# Editing a minibinder against a ferredoxin-type protein

The target was a 4Fe-4S ferredoxin-type domain-containing protein from Eubacteriales.

Target sequence: MKELFYPDKEKCIRCRWCAEICPMGVIDLTKDGYPTPVEEAFNLCINCGYCVDVCESAAFYHAVRKRNTTSKAAKKRLQRKREVNKLLGKPYKRL

Starting binder: GEEKEIKRMLNKVFAFFPKDTAEEMSKKERREFRRNLRRVERFFKKHPEKGREIAEETAEEHP

Predicted starting complex, target first:
Amino acid sequence: MKELFYPDKEKCIRCRWCAEICPMGVIDLTKDGYPTPVEEAFNLCINCGYCVDVCESAAFYHAVRKRNTTSKAAKKRLQRKREVNKLLGKPYKRL
Amino acid sequence: GEEKEIKRMLNKVFAFFPKDTAEEMSKKERREFRRNLRRVERFFKKHPEKGREIAEETAEEHP
């Protein structure tokens, strides 16, 4: 467990919410749809934990953060990130 | 200086997303938010050890 974050592939439903919510865009998706860190993720992560918080199947592990919010609050964060992405015309993992 | 500015931008990120509100962001607010994140990104790439230190400190202030 030396990585910044990783999924439990048995629990992960591949919803992509973790990649979508990430403010710094450091969560990429494998071809199979699982979260994986981009090359510079360790240096760019702000340790916000939104990726862990948004994972309703509890499949997302982060080296610094544990899930610490309600599902309702985490969904609101995702909605706010979607509004940023939509108005700027950017895909969820690009800034 | 620059480190204080970066920490201020991170605090805005941490204050912005947890809001339990139906309010929509204006286009101006969304552009400012993205601009702040891009400035944080440039700083972290240039000074990765200091950037991680700042991110850890800021994250502890926003449990």
């Amino acid at each position: 467990m030396k990585e910044l974050f990783y999924p439990d592939k048995e629990k992960c439903i591949r919803c992509r919410w973790c990649a979508e919510i990430c403010p710094m865009g450091v969560i990429d998706l494998t071809k199979d749809g699982y979260p994986t860190p981009v090359e510079e993720a360790f240096n760019l992560c702000i340790n916000c934990g939104y990726c862990v918080d948004v994972c309703e199947s509890a499949a997302f592990y982060h080296a610094v953060r544990k899930r610490n919010t309600t599902s309702k609050a985490a969904k609101k964060r995702l909605q706010r990130k979607r509004e940023v992405n939509k108005l700027l015309g950017k895909p969820y993992k690009r800034l | 200086g620059e480190e204080k500015e970066i920490k201020r931008m991170l605090n805005k990120v941490f204050a912005f997303f947890p809001k339990d509100t139906a309010e929509e962001m204006s286009k101006k607010e969304r552009r400012e938010f993205r601009r702040n994140l891009r400035r944080v990104e440039r700083f972290f790439k240039k000074h990765p050890e200091k950037g991680r230190e700042i991110a850890e400190e800021t994250a502890e202030e926003h449990p």

Nothing here was measured: every structure and every effect on binding came from computational prediction.

## L10I and F44H

The first step changed two helical binder residues: Leu10, which rested on the target's Ile46, and Phe44, which covered its Leu44 and Ile46. Predicted binding was far weaker. The variant could not be placed reliably, so neither edit could be singled out. The starting design remained the template, the best design so far.

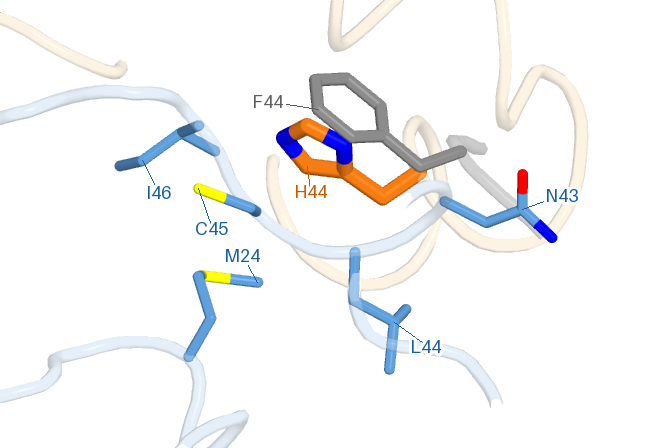
F44H, with the old side chain gray, the new one orange, and target residues including Leu44 and Ile46 blue. The close-ups each come from a single predicted structure, whose polar contacts are dashed; some don't hold up in repeat predictions, and the text doesn't count them.

## F14W and R34D

Next came the binder's Phe14, against target Cys48, and its Arg34, against target Leu88. Predicted binding hardly changed, and the template stayed. Both replacements kept those partners. Asp34 added a salt bridge to target Lys90 while binder Arg38 lost target Leu95, perhaps an even trade.

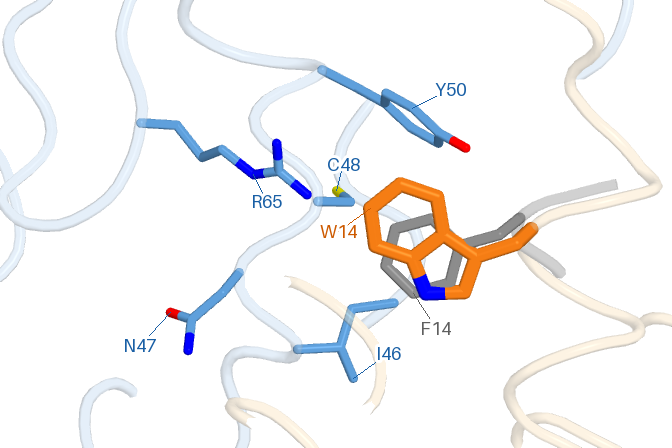
F14W beside target Ile46, Cys48 and Tyr50.

## T21L

Thr21, in a binder loop, only grazed the target's Lys76 and Arg80. Leucine there was predicted to destabilize the complex and was dropped. No dependable pose emerged, though a small polar residue may suit these charged surroundings better.

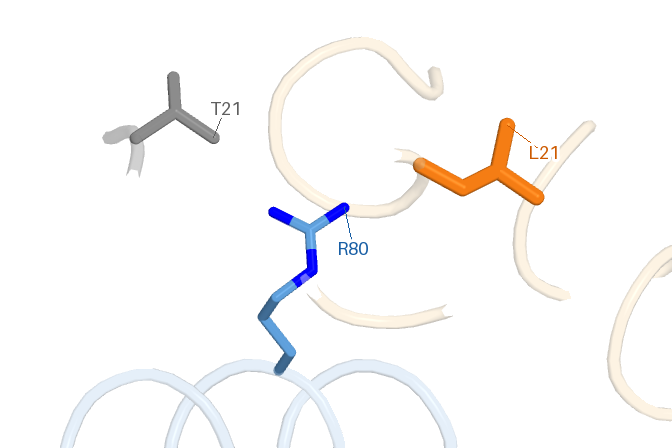
T21L overlaid on the template's pose, near target Arg80.

## K19A

In the same binder loop, Lys19 had no lasting partner. Trimming it to alanine left predicted binding about level, so the template stood. Ala19 touched target Ala73, a gain possibly offset by binder Arg30 leaving target Val84.

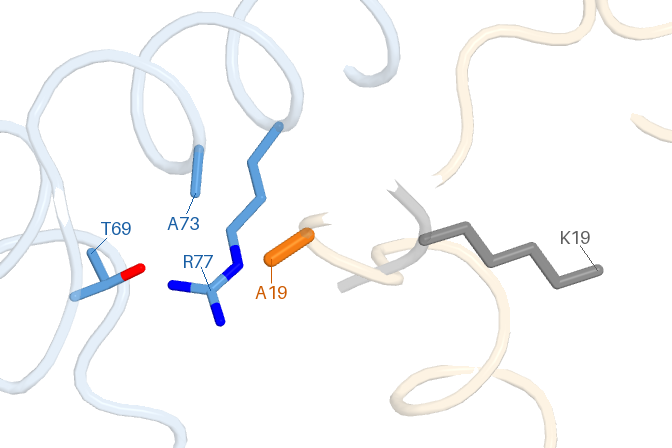
K19A in the variant's pose, near target Thr69, Ala73 and Arg77.

## E41D

Glu41, on the binder's second helix, leaned against target Leu44. With aspartate, predicted binding was weaker, and glutamate stayed. The variant's placement was uncertain, but since the charge was unchanged, shorter reach or aspartate's poorer fit in helices could have been responsible.

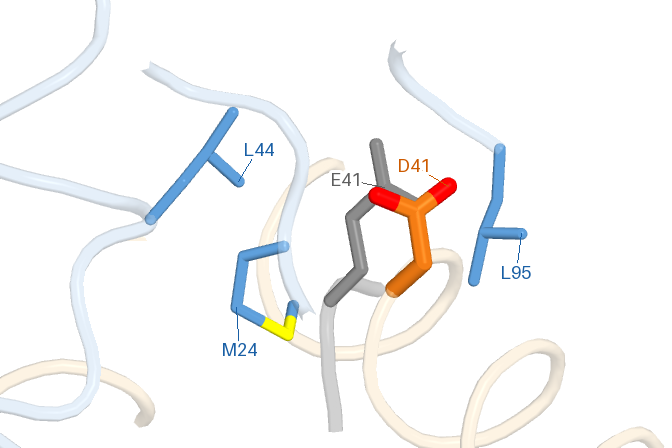
E41D among target Met24, Leu44 and Leu95.

## V13L and A55M

This step enlarged two binder residues around target Ile46: Val13, which brushed it, and Ala55, which sat against it from the third helix. The pair was predicted to destabilize the complex greatly and was discarded. Crowding was conceivable, but there was no trustworthy structure to show it.

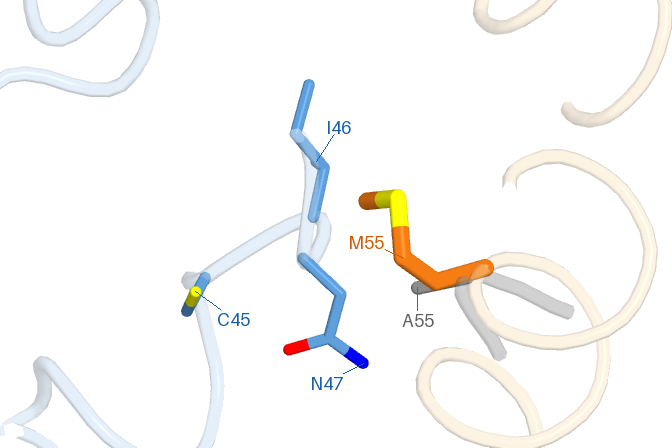
A55M overlaid on the template's pose, near target Cys45, Ile46 and Asn47.

## P18H and K45I

Pro18, ending the binder's first helix, skimmed target Arg77, while binder Lys45 lay on target Leu44. Predicted binding became stronger, and both edits entered the template.

His18 pressed against target Tyr50 and hydrogen-bonded to it, and Ile45 met target Leu95. Binder Lys19 reached target Arg80, while the binder's Glu23, Arg30 and Arg38 lost contacts. A polar ring paired with tyrosine was a plausible source of the gain, although this step did not separate the edits.

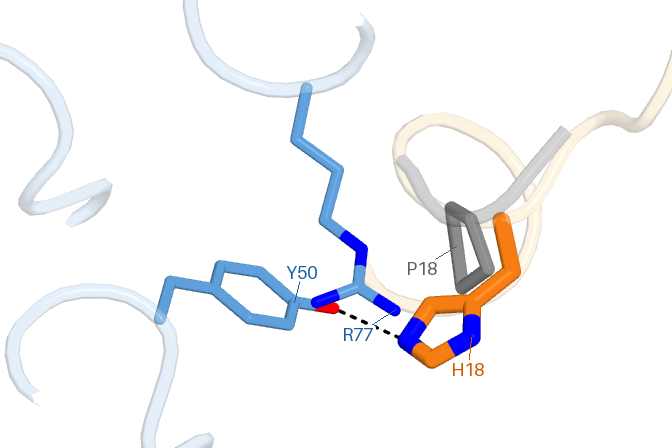
P18H beside target Tyr50 and Arg77.

## A55R

Binder Ala55, still against target Ile46, became arginine. The predicted effect was neutral, and the edit was not kept. Arg55 retained that contact and hydrogen-bonded to the target backbone at Phe42, Asn43 and Cys45. However, the binder's Pro48, Arg52 and Ala59 lost packing, which may have cancelled the benefit.

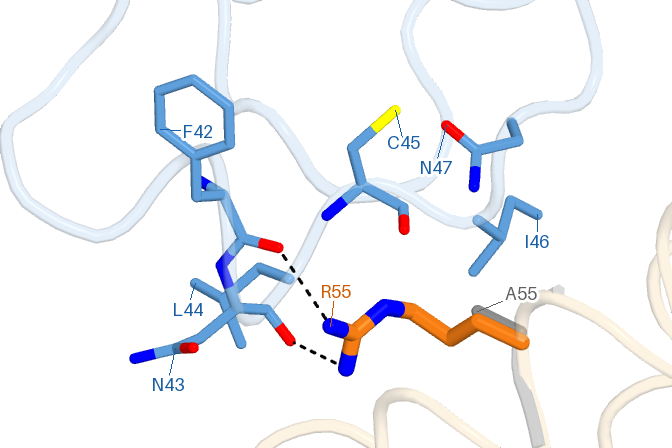
A55R alongside target residues Phe42 through Asn47.

## H18F and F44H

Here the binder's His18, bonded to target Tyr50, and its Phe44, on target Leu44, exchanged side chains. Much weaker predicted binding left the template as it was. No reliable pose was available to explain why. Both variants carrying F44H had fared badly, but each had a second edit.

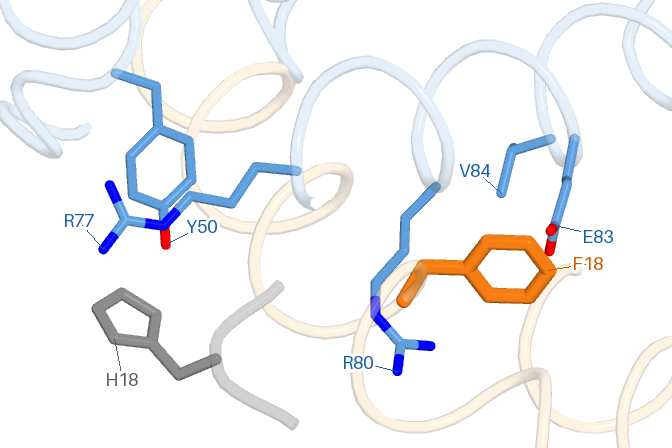
H18F overlaid on the template's pose, near target Tyr50, Arg77 and Arg80.

## R34K and E41K

Two residues of the binder's second helix became lysine: Arg34, on target Leu88, and Glu41, which now touched target Met24 and Leu95. Together they were predicted to stabilize the complex, giving a new template.

Lys34 lay across target Leu87 and Leu88, and Lys41 across target Met24 and Leu44. Lysine's long hydrocarbon stem may have suited these greasy patches, though neither edit could claim the credit alone.

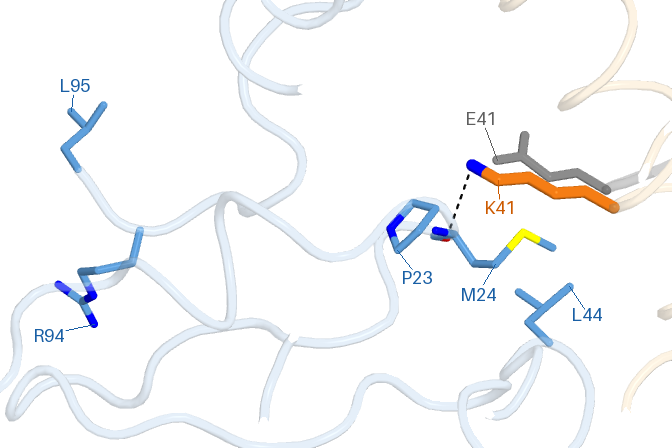
E41K among target Pro23, Met24, Leu44 and Leu95.

## F16G and K19E

Binder Phe16 contacted target Arg80 and Val84, with a backbone hydrogen bond to the arginine, and binder Lys19 lay against that same arginine despite their like charges. Predicted binding fell sharply, and neither edit survived. The pose changed, and neither new residue held a partner. Glycine removed a ring and may have loosened the helix, outweighing any relief of repulsion.

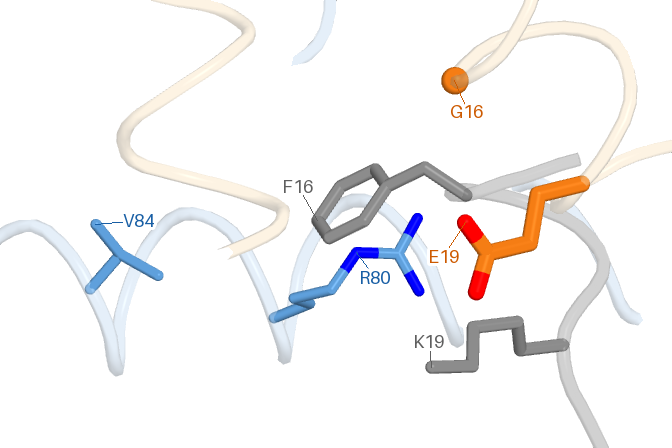
F16G and K19E near target Arg80 and Val84.

## E23A

Glu23, in the binder's loop, made no persistent target contact. Alanine was predicted to destabilize the complex severely and was set aside. Ala23 had no partner either, yet the binder sat differently. The contacts did not explain this result.

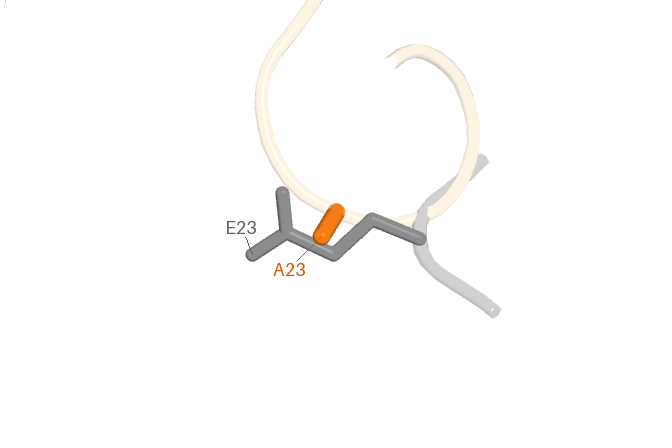
E23A in the variant's pose, with no target residue near enough to draw.

## F44M

Binder Phe44, spanning target Leu44 and Ile46, was now edited alone. Methionine gave far weaker predicted binding, so phenylalanine stayed. In an altered pose, Met44 kept only target Leu44. Being hydrophobic was apparently not enough, and the patch seemed to favor a broad, nonpolar ring, consistent with both histidine variants.

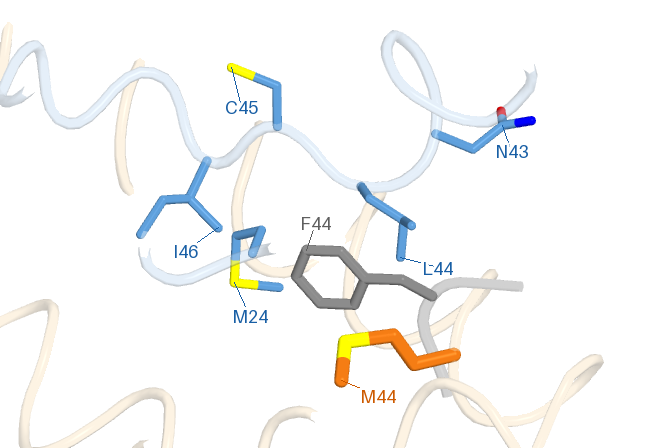
F44M beside target Met24, Leu44 and Ile46.

## F14Y and F33E

The binder's Phe14 lay on target Ile46 and Cys48, and its Phe33 on target Val84. These edits were predicted to be strongly destabilizing and were rejected.

Tyr14 kept its packing and hydrogen-bonded to the target backbone at Ile46 and Asn47. Glu33 traded the valine for a salt bridge with target Arg77, and binder Lys34 lost target Leu87. The new polar bonds probably could not repay the lost hydrophobic contact.

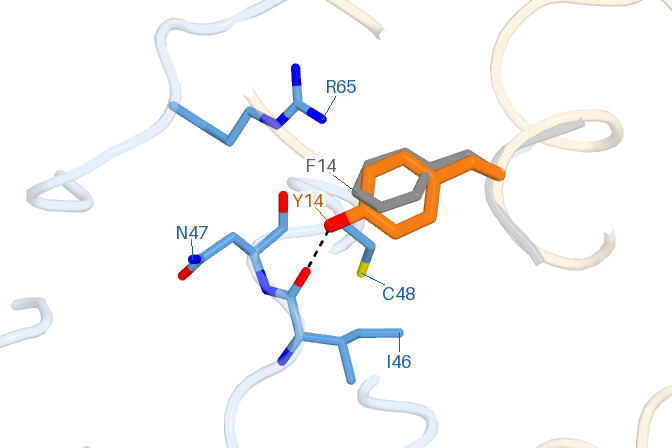
F14Y in the variant's pose, near target Ile46, Asn47 and Cys48.

## H18D and A55F

Binder His18 engaged target Tyr50 and Arg77, while binder Ala55 touched target Ile46. Predicted binding was much weaker, and the template held. The binder repositioned, leaving Asp18 unpartnered and Phe55 against target Met24, with a backbone hydrogen bond to target Lys90. Either edit could have been responsible, though the tolerated Arg55 argued against size alone.

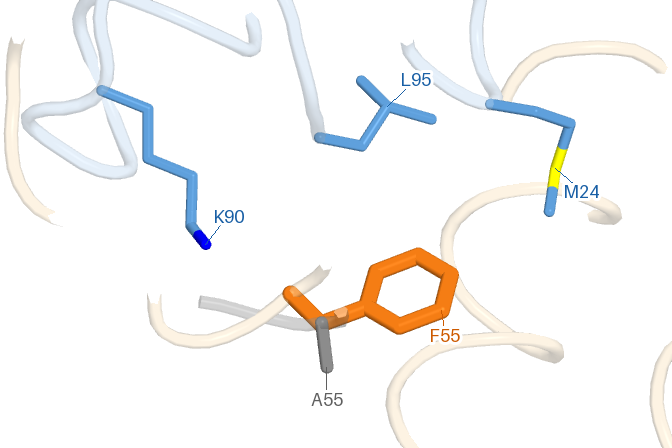
A55F in the variant's pose, near target Met24, Lys90 and Leu95.

## F16D

This step returned to binder Phe16, on target Arg80 and Val84. Aspartate brought a large predicted destabilization and was not retained. The pose changed, with Asp16 merely grazing target Tyr50. As the glycine variant had suggested, a ring against the arginine's stem and the valine seemed important, and an opposite charge was no substitute.

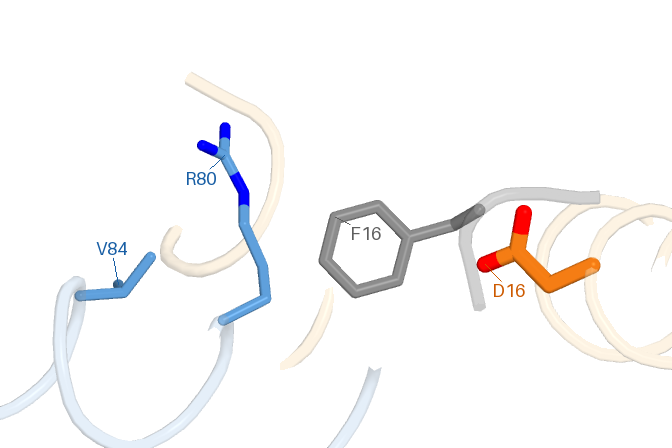
F16D near target Arg80 and Val84.

## L37F and E56R

Binder Leu37 nestled against target Pro23, and binder Glu56 just reached target Asn47. The pair weakened predicted binding greatly and was dropped. In a different pose, Phe37 only brushed target Met24 and Ile46, and Arg56 had no consistent partner. The ring may have fitted poorly against the proline, but its effect was not isolated.

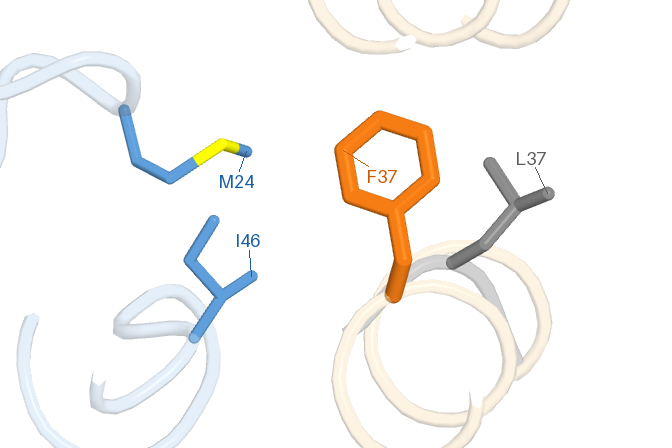
L37F in the variant's pose, near target Met24 and Ile46.

## I45K

Binder Ile45, by now against target Leu44, went back to lysine. Predicted binding was stronger, and this became the template. Lys45 kept the same partner, binder Val40 gained target Met24, and binder Ala59 lost its backbone bond to target Arg65. Lysine may have offered similar packing with a tip better suited to water. The result also suggested that P18H had driven the earlier joint gain.

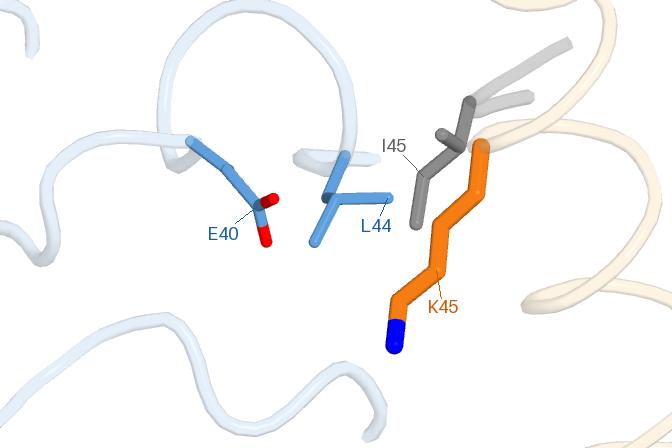
I45K beside target Glu40 and Leu44.

## P18H, R34K and E41K together

That last template was the best overall. It differed from the start by these three edits, and its predicted binding was far stronger, with a confidently modelled interface.

Final binder: GEEKEIKRMLNKVFAFFHKDTAEEMSKKERREFKRNLRRVKRFFKKHPEKGREIAEETAEEHP

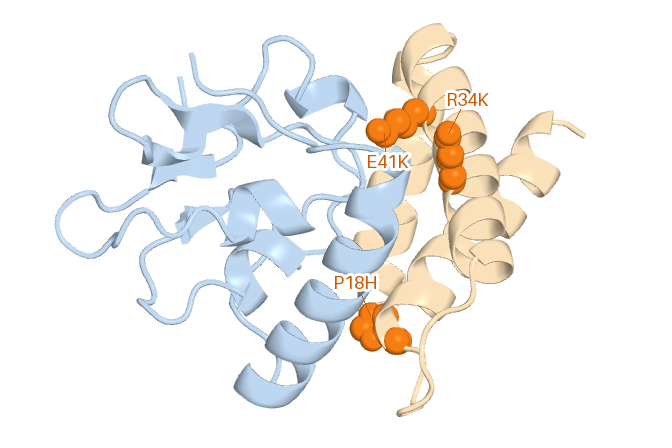
The final complex, with the target pale blue, the binder pale orange and side chains differing from the start as orange spheres.

## What the predictions favored

The predictions favored hydrophobic cover over two target regions. In the target's loops, Pro23, Met24, Leu44 and Ile46 were covered by the binder's Leu10, Phe14, Leu37, Val40 and Phe44. Along the target helix from Arg77 to Leu88 lay the binder's Phe16, Phe17, Met25 and Phe33. Single edits supported phenylalanine most clearly at binder positions 16 and 44.

Around that core, the favored binder had histidine at 18, bonding to target Tyr50, and lysines at 34, 41 and 45, lying against nonpolar target side chains. Alanine sufficed at 55.

The predictions argued against replacing the binder's Phe16 or Phe44, shortening position 41 to aspartate, and probably trading hydrophobic packing for salt bridges. They also favored keeping the binder's polar loop residues Thr21 and Glu23, where edits proved costly despite little contact with the target.